The target is the protease subunit of ATP-dependent Clp proteases from Lactococcus lactis.

Target sequence: MKRKEKIVKTLKFNGTIIPDALGPVYDFIKRSNVTPKTMTDFLENAKGEDVLLSMSSGGGEITAASDMYTALKKYPGKVNVEITGNSASAATIVMLGADHVAISPVHQ

Starting minibinder: MDFEDMSAEEIVEKMFYLMNEANGSPDEALKLIKMVLDELKEILIDLGLEEKFEEMKEIVDKYEERLKNQ

Backbone model:
Amino acid sequence: MKRKEKIVKTLKFNGTIIPDALGPVYDFIKRSNVTPKTMTDFLENAKGEDVLLSMSSGGGEITAASDMYTALKKYPGKVNVEITGNSASAATIVMLGADHVAISPVHQ
Amino acid sequence: MDFEDMSAEEIVEKMFYLMNEANGSPDEALKLIKMVLDELKEILIDLGLEEKFEEMKEIVDKYEERLKNQ
């Protein structure tokens, strides 16, 4: 009997939400970040399968978050978000693009 | 070279250089650099480098003044 295995593609959505233009700067100062390009590359590689966003973000730039929201709304697969840390400000815009949002049991 | 080992002037110039490579007008680059300064403030204070942050802010403020006078 073959076992059913389903691997859910997961994006570690950690750090500051920034425009693509700031990616090299944030890399230079060694700060965790997520850009619209990070999101669209992840979704392209997921090829319409169900995905999980493992989110810990205090927010960031609203236009970048809106671009990510749009990409998520256009994505044909299910989008789940698991909040593993703080989530505030612009990160809530990204969460609105998800089909389901859950908070980790250890989160307060 | 890590940014912690760079002078305030070198860091600011590098940030503007990286912004020009990515896109945008001088005004847009300045807006984004100000966003990065807010992030760096906390980092530099935690490292005991508050004076370096103040020097960087002065440099960015001077650059903004020059843009307004062109």

Every structure and outcome here is a computational prediction, judged at the binding interface rather than measured.

## Round 1: I11W, E39L, I43D

On the binder's first helix, I11 grazes target F28. On its second, E39 hydrogen-bonds to target T16, rests against Y26 and forms a salt bridge with R31, which binder I43 also touches.

The three mutations are predicted to destabilize the complex severely, leaving no reliable pose. Leucine cannot make glutamate's polar bonds, which may contribute. The starting design stays.

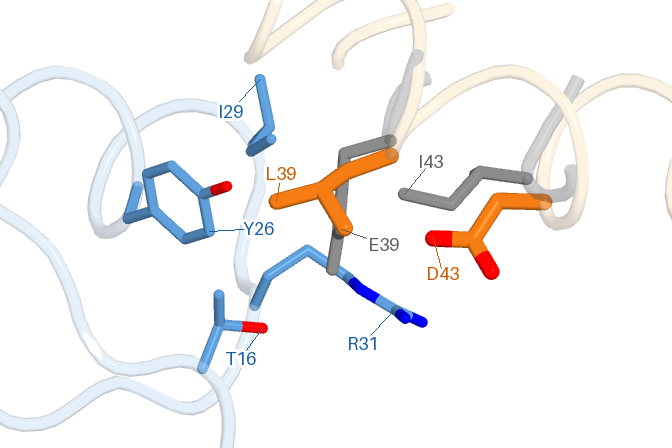
E39L and I43D overlaid on the earlier pose near target T16, Y26, I29 and R31, with old side chains gray, new ones orange and target residues blue. Each close-up shows one of several predicted models, with close polar atoms joined by dashes; a bond that most other predictions lack is treated as absent in the text.

## Round 2: I11V, A22K, E39D

Binder I11 and E39 both shorten, while A22, a loop residue against target A21, becomes lysine.

This is a better predicted binder, and all three mutations carry forward. V11 settles against target F28, and K22 still meets target A21. D39 keeps glutamate's contacts and adds a hydrogen bond to target Y26. The shorter acid may position its charge better, though its share of the gain is unknown.

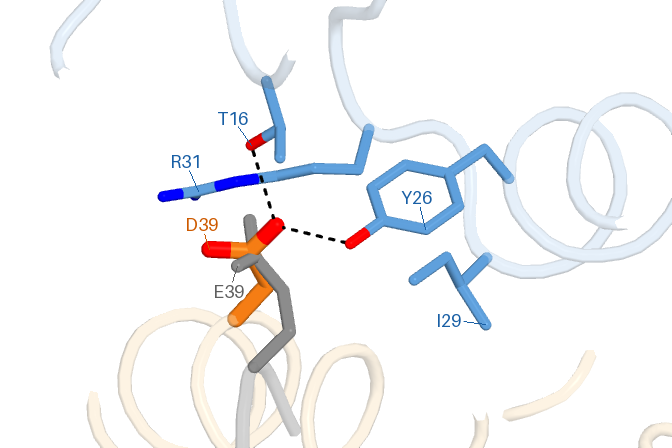
E39D with target T16, Y26, I29 and R31.

## Round 3: F3P, D5N, V36I

In the binder's opening loop, F3 lies against target F28 and I29, while D5 has no steady partner. On the second helix, V36 touches target L22, V25 and Y26.

The result is a large predicted loss, so the set is dropped. With no trustworthy pose the cause is unclear, but isoleucine's extra carbon could crowd position 36.

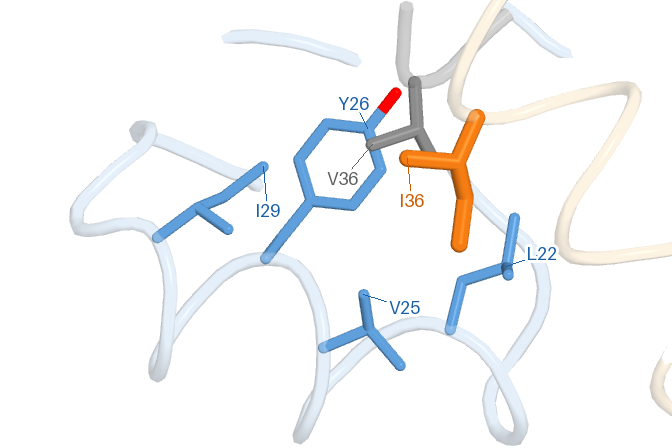
V36I with target L22, V25, Y26 and I29.

## Round 4: K14Y, L18F

Two first-helix residues turn aromatic: K14, which leans on target F28, and L18, which sits among target P24, V25 and F28.

Predicted binding is badly impaired, and neither mutation stays. The binder has no dependable placement, perhaps because two rigid rings cannot fit where flexible lysine and smaller leucine did.

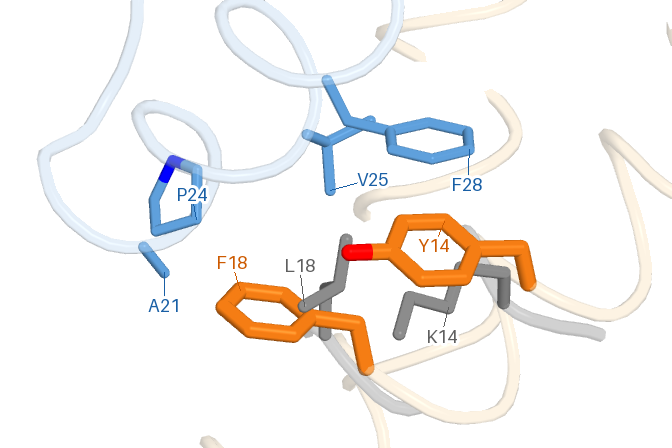
L18F and K14Y with target A21, P24, V25 and F28.

## Round 5: M15L, L18Y, M19R

These mutations span the first helix's hydrophobic face. M15 touches target V25 and F28, L18 touches target P24, V25 and F28, and M19 touches target L22 and V25.

The variant is a far poorer predicted binder and is set aside. Its pose is uncertain. Another ring at 18, or arginine's charge against a greasy surface, could be responsible.

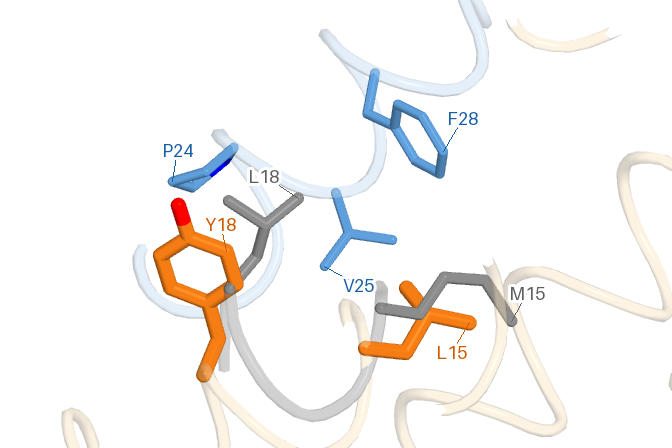
L18Y and M15L overlaid on the earlier pose near target P24, V25 and F28.

## Round 6: F3V, K22Q, D39S

Binder F3 covers target F28 and I29, K22 meets target A21, and D39 bonds with target T16, Y26 and R31.

A large predicted loss follows, with no convincing pose. Serine can hydrogen-bond but has no charge to pair with arginine, one plausible cause. The round 2 design remains the best so far.

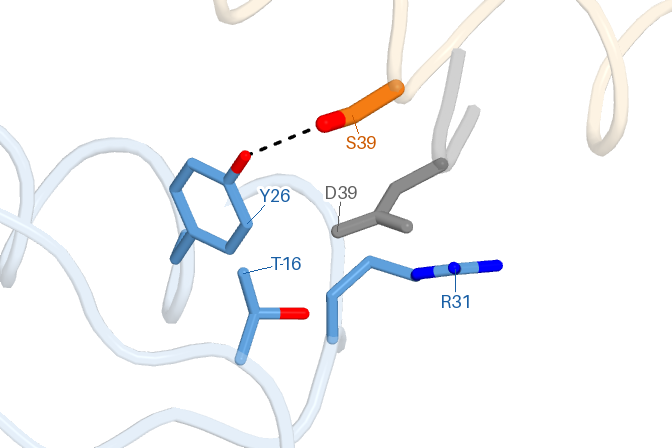
D39S with target T16, Y26 and R31.

## Round 7: M1P, G24L

Binder M1 only brushes target F28, and G24, in the loop between the helices, makes no lasting contact.

The pair is predicted to stabilize the complex and is kept. P1 still brushes target F28. L24 lightly touches target A21, which binder M19 and E21 now also reach. Replacing flexible glycine may help settle this loop, though the proline could contribute too.

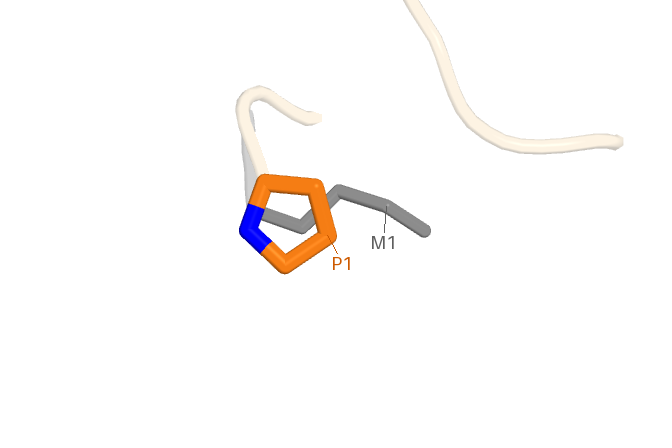
M1P, with no target residue close enough to be drawn.

## Round 8: F3P, D38P, I43V

Binder F3 rests on target F28 and I29. On the second helix, D38 has no steady partner and I43 touches target R31.

This predicted gain becomes the best design so far. P3 keeps phenylalanine's partners, so proline here need not explain round 3. V43 skims target I29 and R31, and binder E42 now lies against R31. Binder M19 lets go of target A21, and M35 of target I18. P38 has no steady contact, and proline usually strains a helix, so the gain has no clear explanation.

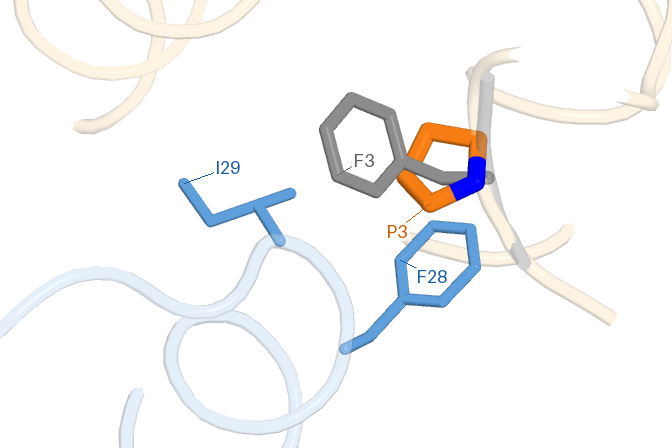
F3P with target F28 and I29.

## Round 9: P3V, L32F, D39W

Binder P3 touches target F28 and I29, L32 meets target L22, and D39 ties into target T16, Y26 and R31.

These mutations are predicted to impair binding sharply and are discarded. No reliable pose emerges. Tryptophan removes the charge at 39 and adds considerable bulk, either of which might disrupt that polar site.

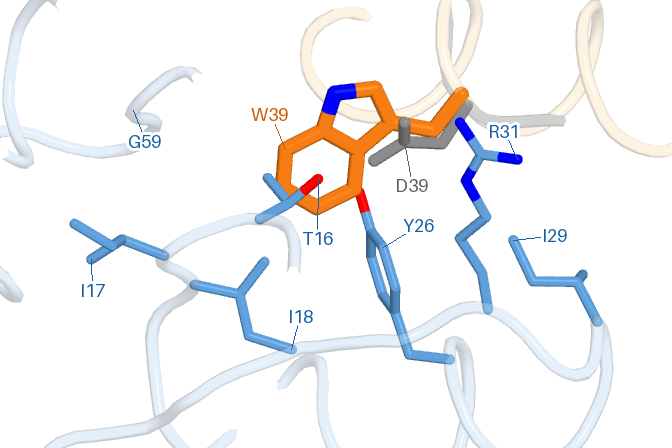
D39W overlaid on the earlier pose near target T16, I17, I18, Y26, I29, R31 and G59.

## Round 10: P3L, V36E, D39E

Binder P3, beside target F28 and I29, becomes leucine. Glutamate replaces both V36, against target L22, V25 and Y26, and D39, the partner of target R31.

The modelled complex is strongly destabilized, its arrangement unresolved, and nothing is kept. Since the starting design accommodates E39, a charge on the hydrophobic patch at 36 is the likelier suspect.

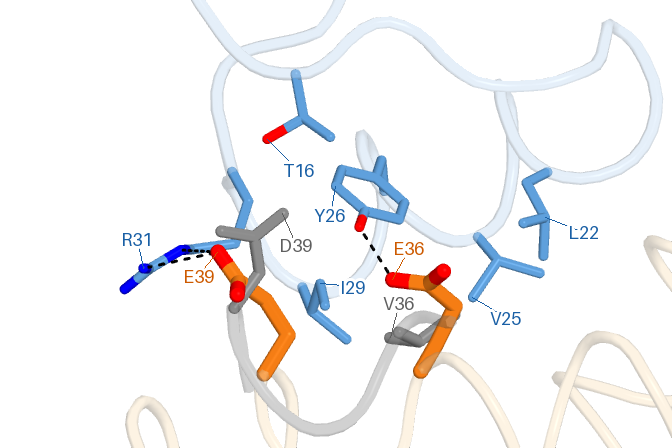
D39E and V36E with target T16, L22, V25, Y26, I29 and R31.

## Round 11: P3M, V11F, E21V

Binder P3 and V11 both touch target F28, with P3 also reaching I29. Binder E21 has no steady contact in this design.

Predicted binding is essentially unchanged, so the round 8 design stays. M3 and F11 both contact target F28 and I29, while V21 finds no partner. Binder D2 loses its salt bridge to target K30, and M15 leaves target F28, possibly offsetting the added packing.

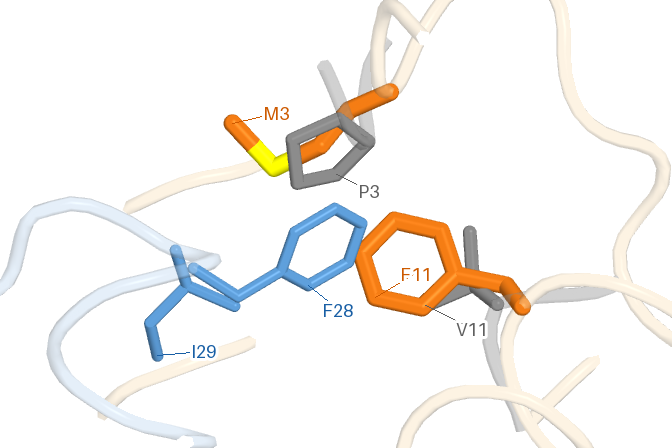
P3M and V11F with target F28 and I29.

## Round 12: E21K, L32S, E42D

Binder E21 has no regular partner, L32 lies against target L22, and E42 forms a salt bridge with target R31 while resting against it.

The outcome is a predicted loss, and the mutations are dropped. K21 stays unengaged, though binder K22 reaches target P24. S32 still meets target L22, and D42 keeps the salt bridge without the packing. Both shorter side chains probably bury less surface.

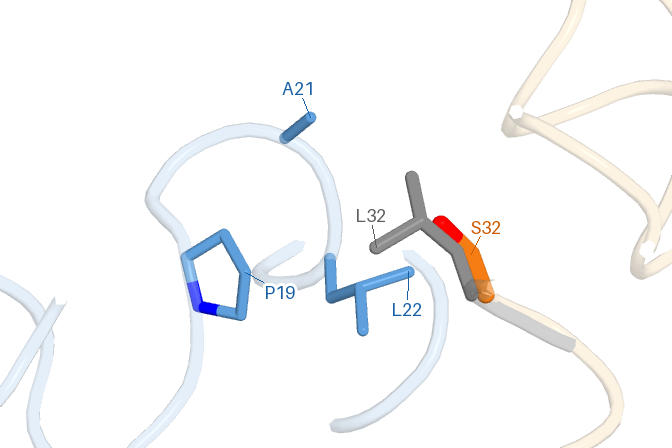
L32S with target P19, A21 and L22.

## Round 13: V36F, E42Q, V43Y

Along the second helix, V36 contacts target L22, V25 and Y26, E42 pairs with target R31, and V43 skims target I29 and R31.

This is a much poorer predicted binder and goes no further. F36 trades target L22 for I29, which Y43 also contacts, and neutral Q42 loses the salt bridge. Binder P3, M15 and M19 lose target I29, F28 and L22 respectively, suggesting that the new rings displace the binder.

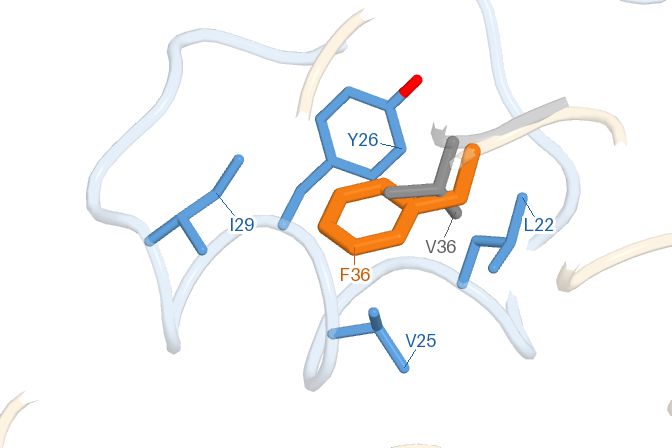
V36F with target L22, V25, Y26 and I29.

## Round 14: L18I, D39E

Both mutations are conservative. Binder L18 touches target P24, V25 and F28, while D39 bonds with target T16, Y26 and R31.

Together they are predicted to impair binding, so neither is retained. I18 loses target F28. E39 keeps the polar bonds but packs against target T16 instead of R31. Binder V36 and E42 lose packing on target Y26 and R31 respectively, while K22 gains target P24. Branching and length appear to matter even when chemistry is preserved.

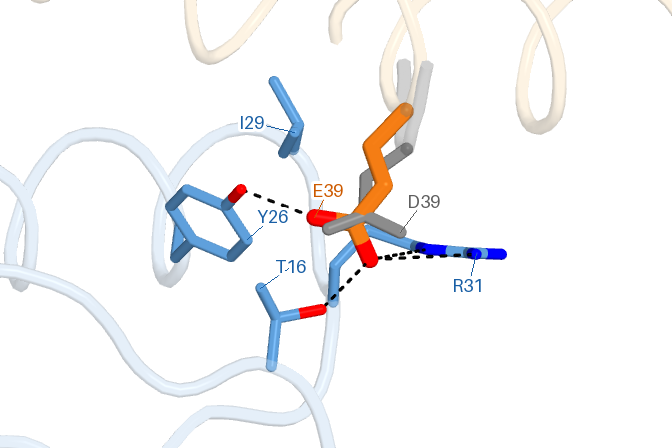
D39E with target T16, Y26, I29 and R31.

## Round 15: L32R, D39S, L40I

On the second helix, L32 meets target L22, D39 bridges target T16, Y26 and R31, and L40 touches target I29.

The predicted loss is large, and the set is rejected. R32 only grazes target A21 and L22, while I40 keeps target I29. S39 holds on to target Y26 but loses T16 and R31, supporting the idea that this position needs an acid.

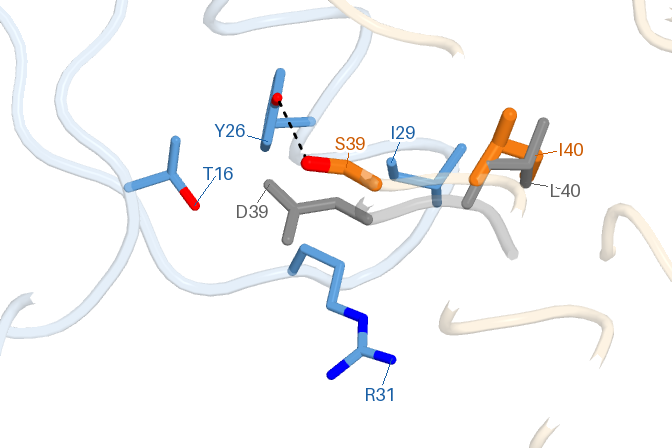
D39S and L40I with target T16, Y26, I29 and R31.

## Round 16: D2G, M6V, V36F

In the opening loop, D2 forms a salt bridge with target K30 and M6 rests on target F28. Binder V36 contacts target L22, V25 and Y26.

The changes are predicted to destabilize the complex greatly and are not kept. G2 loses the salt bridge, V6 disengages, and F36 again swaps target L22 for I29. Binder M15 and L18 also leave target F28, so uncovering that ring probably contributes.

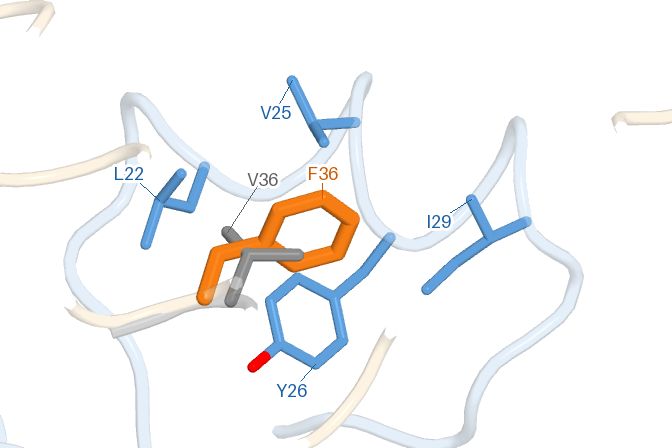
V36F with target L22, V25, Y26 and I29.

## Round 17: D2N, L40I, V43S

Binder D2 pairs with target K30, L40 touches target I29, and V43 lightly meets target I29 and R31.

A far poorer predicted binder results, leaving the best design so far unchanged. N2 offers target K30 a hydrogen bond instead of a salt bridge, while I40 and S43 keep their partners. Binder V36 loses target V25, and K22 gains target P24. These modest shifts don't fully explain so large a loss.

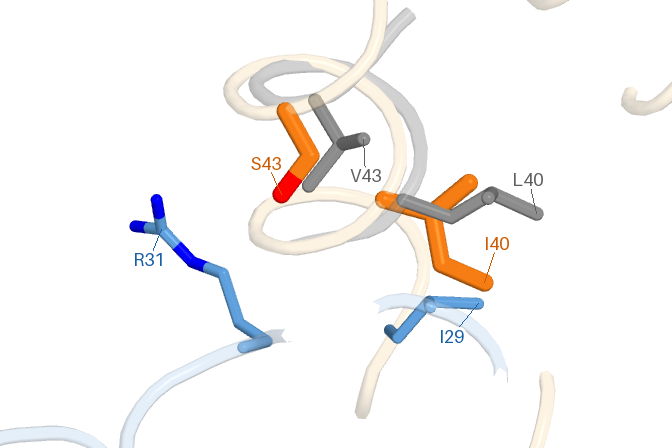
V43S and L40I with target I29 and R31.

## Round 18: P3L, K14W, D39Y

Binder P3 and K14 both lie against target F28, with P3 also touching I29. D39 bonds with target T16, Y26 and R31.

Predicted binding is heavily impaired, no credible pose remains, and the mutations are dropped. Losing the acid at 39 and adding bulk at 14 are both plausible causes.

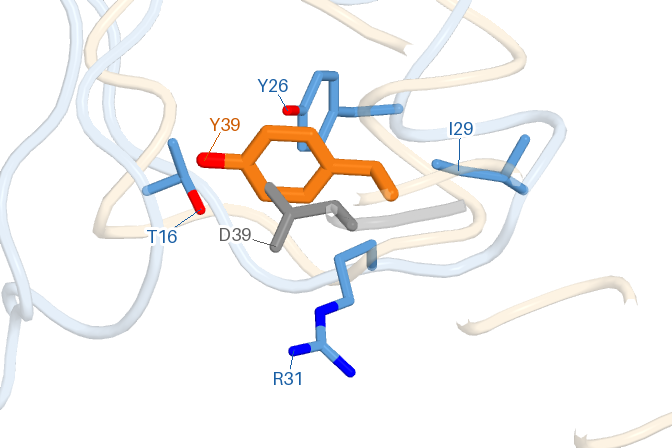
D39Y overlaid on the earlier pose near target T16, Y26, I29 and R31.

## What this target wants

The best design overall comes from round 8 and carries M1P, F3P, I11V, A22K, G24L, D38P, E39D and I43V. It is a far better predicted binder than the start, with a confidently modelled interface.

Final sequence: PDPEDMSAEEVVEKMFYLMNEKNLSPDEALKLIKMVLPDLKEVLIDLGLEEKFEEMKEIVDKYEERLKNQ

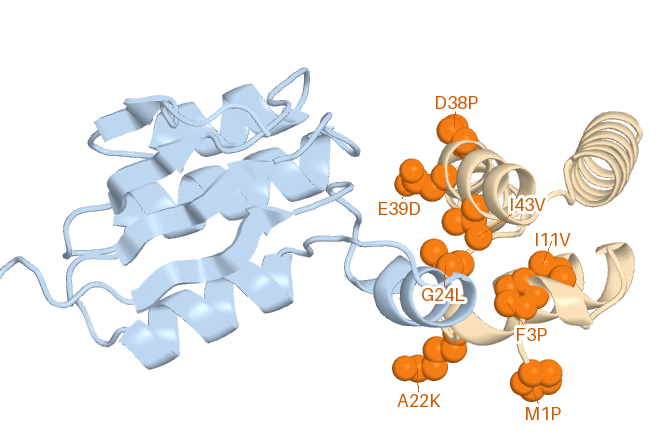
The final complex, with the target pale blue, the binder pale orange and side chains that differ from the start as orange spheres.

The predictions favor close hydrophobic packing over target L22, P24, V25, F28 and I29. Binder P3, M6, V11, K14, M15 and L18 surround target F28, while M19, L32, M35 and V36 cover target L22, and L40 meets target I29. Leucine at binder positions 18, 32 and 40 and valine at 36 look best left alone, whereas positions 3 and 11 tolerate larger hydrophobic residues.

Beside that patch, the predictions favor acids: binder D39 for target T16, Y26 and R31, binder E42 for target R31, and binder D2 for target K30.

Most mutations come in groups, so individual blame is tentative. Still, the predictions argue against aromatic rings at binder positions 14, 18 and 36, new charges on the hydrophobic face, and neutral replacements for those acids, especially at 39.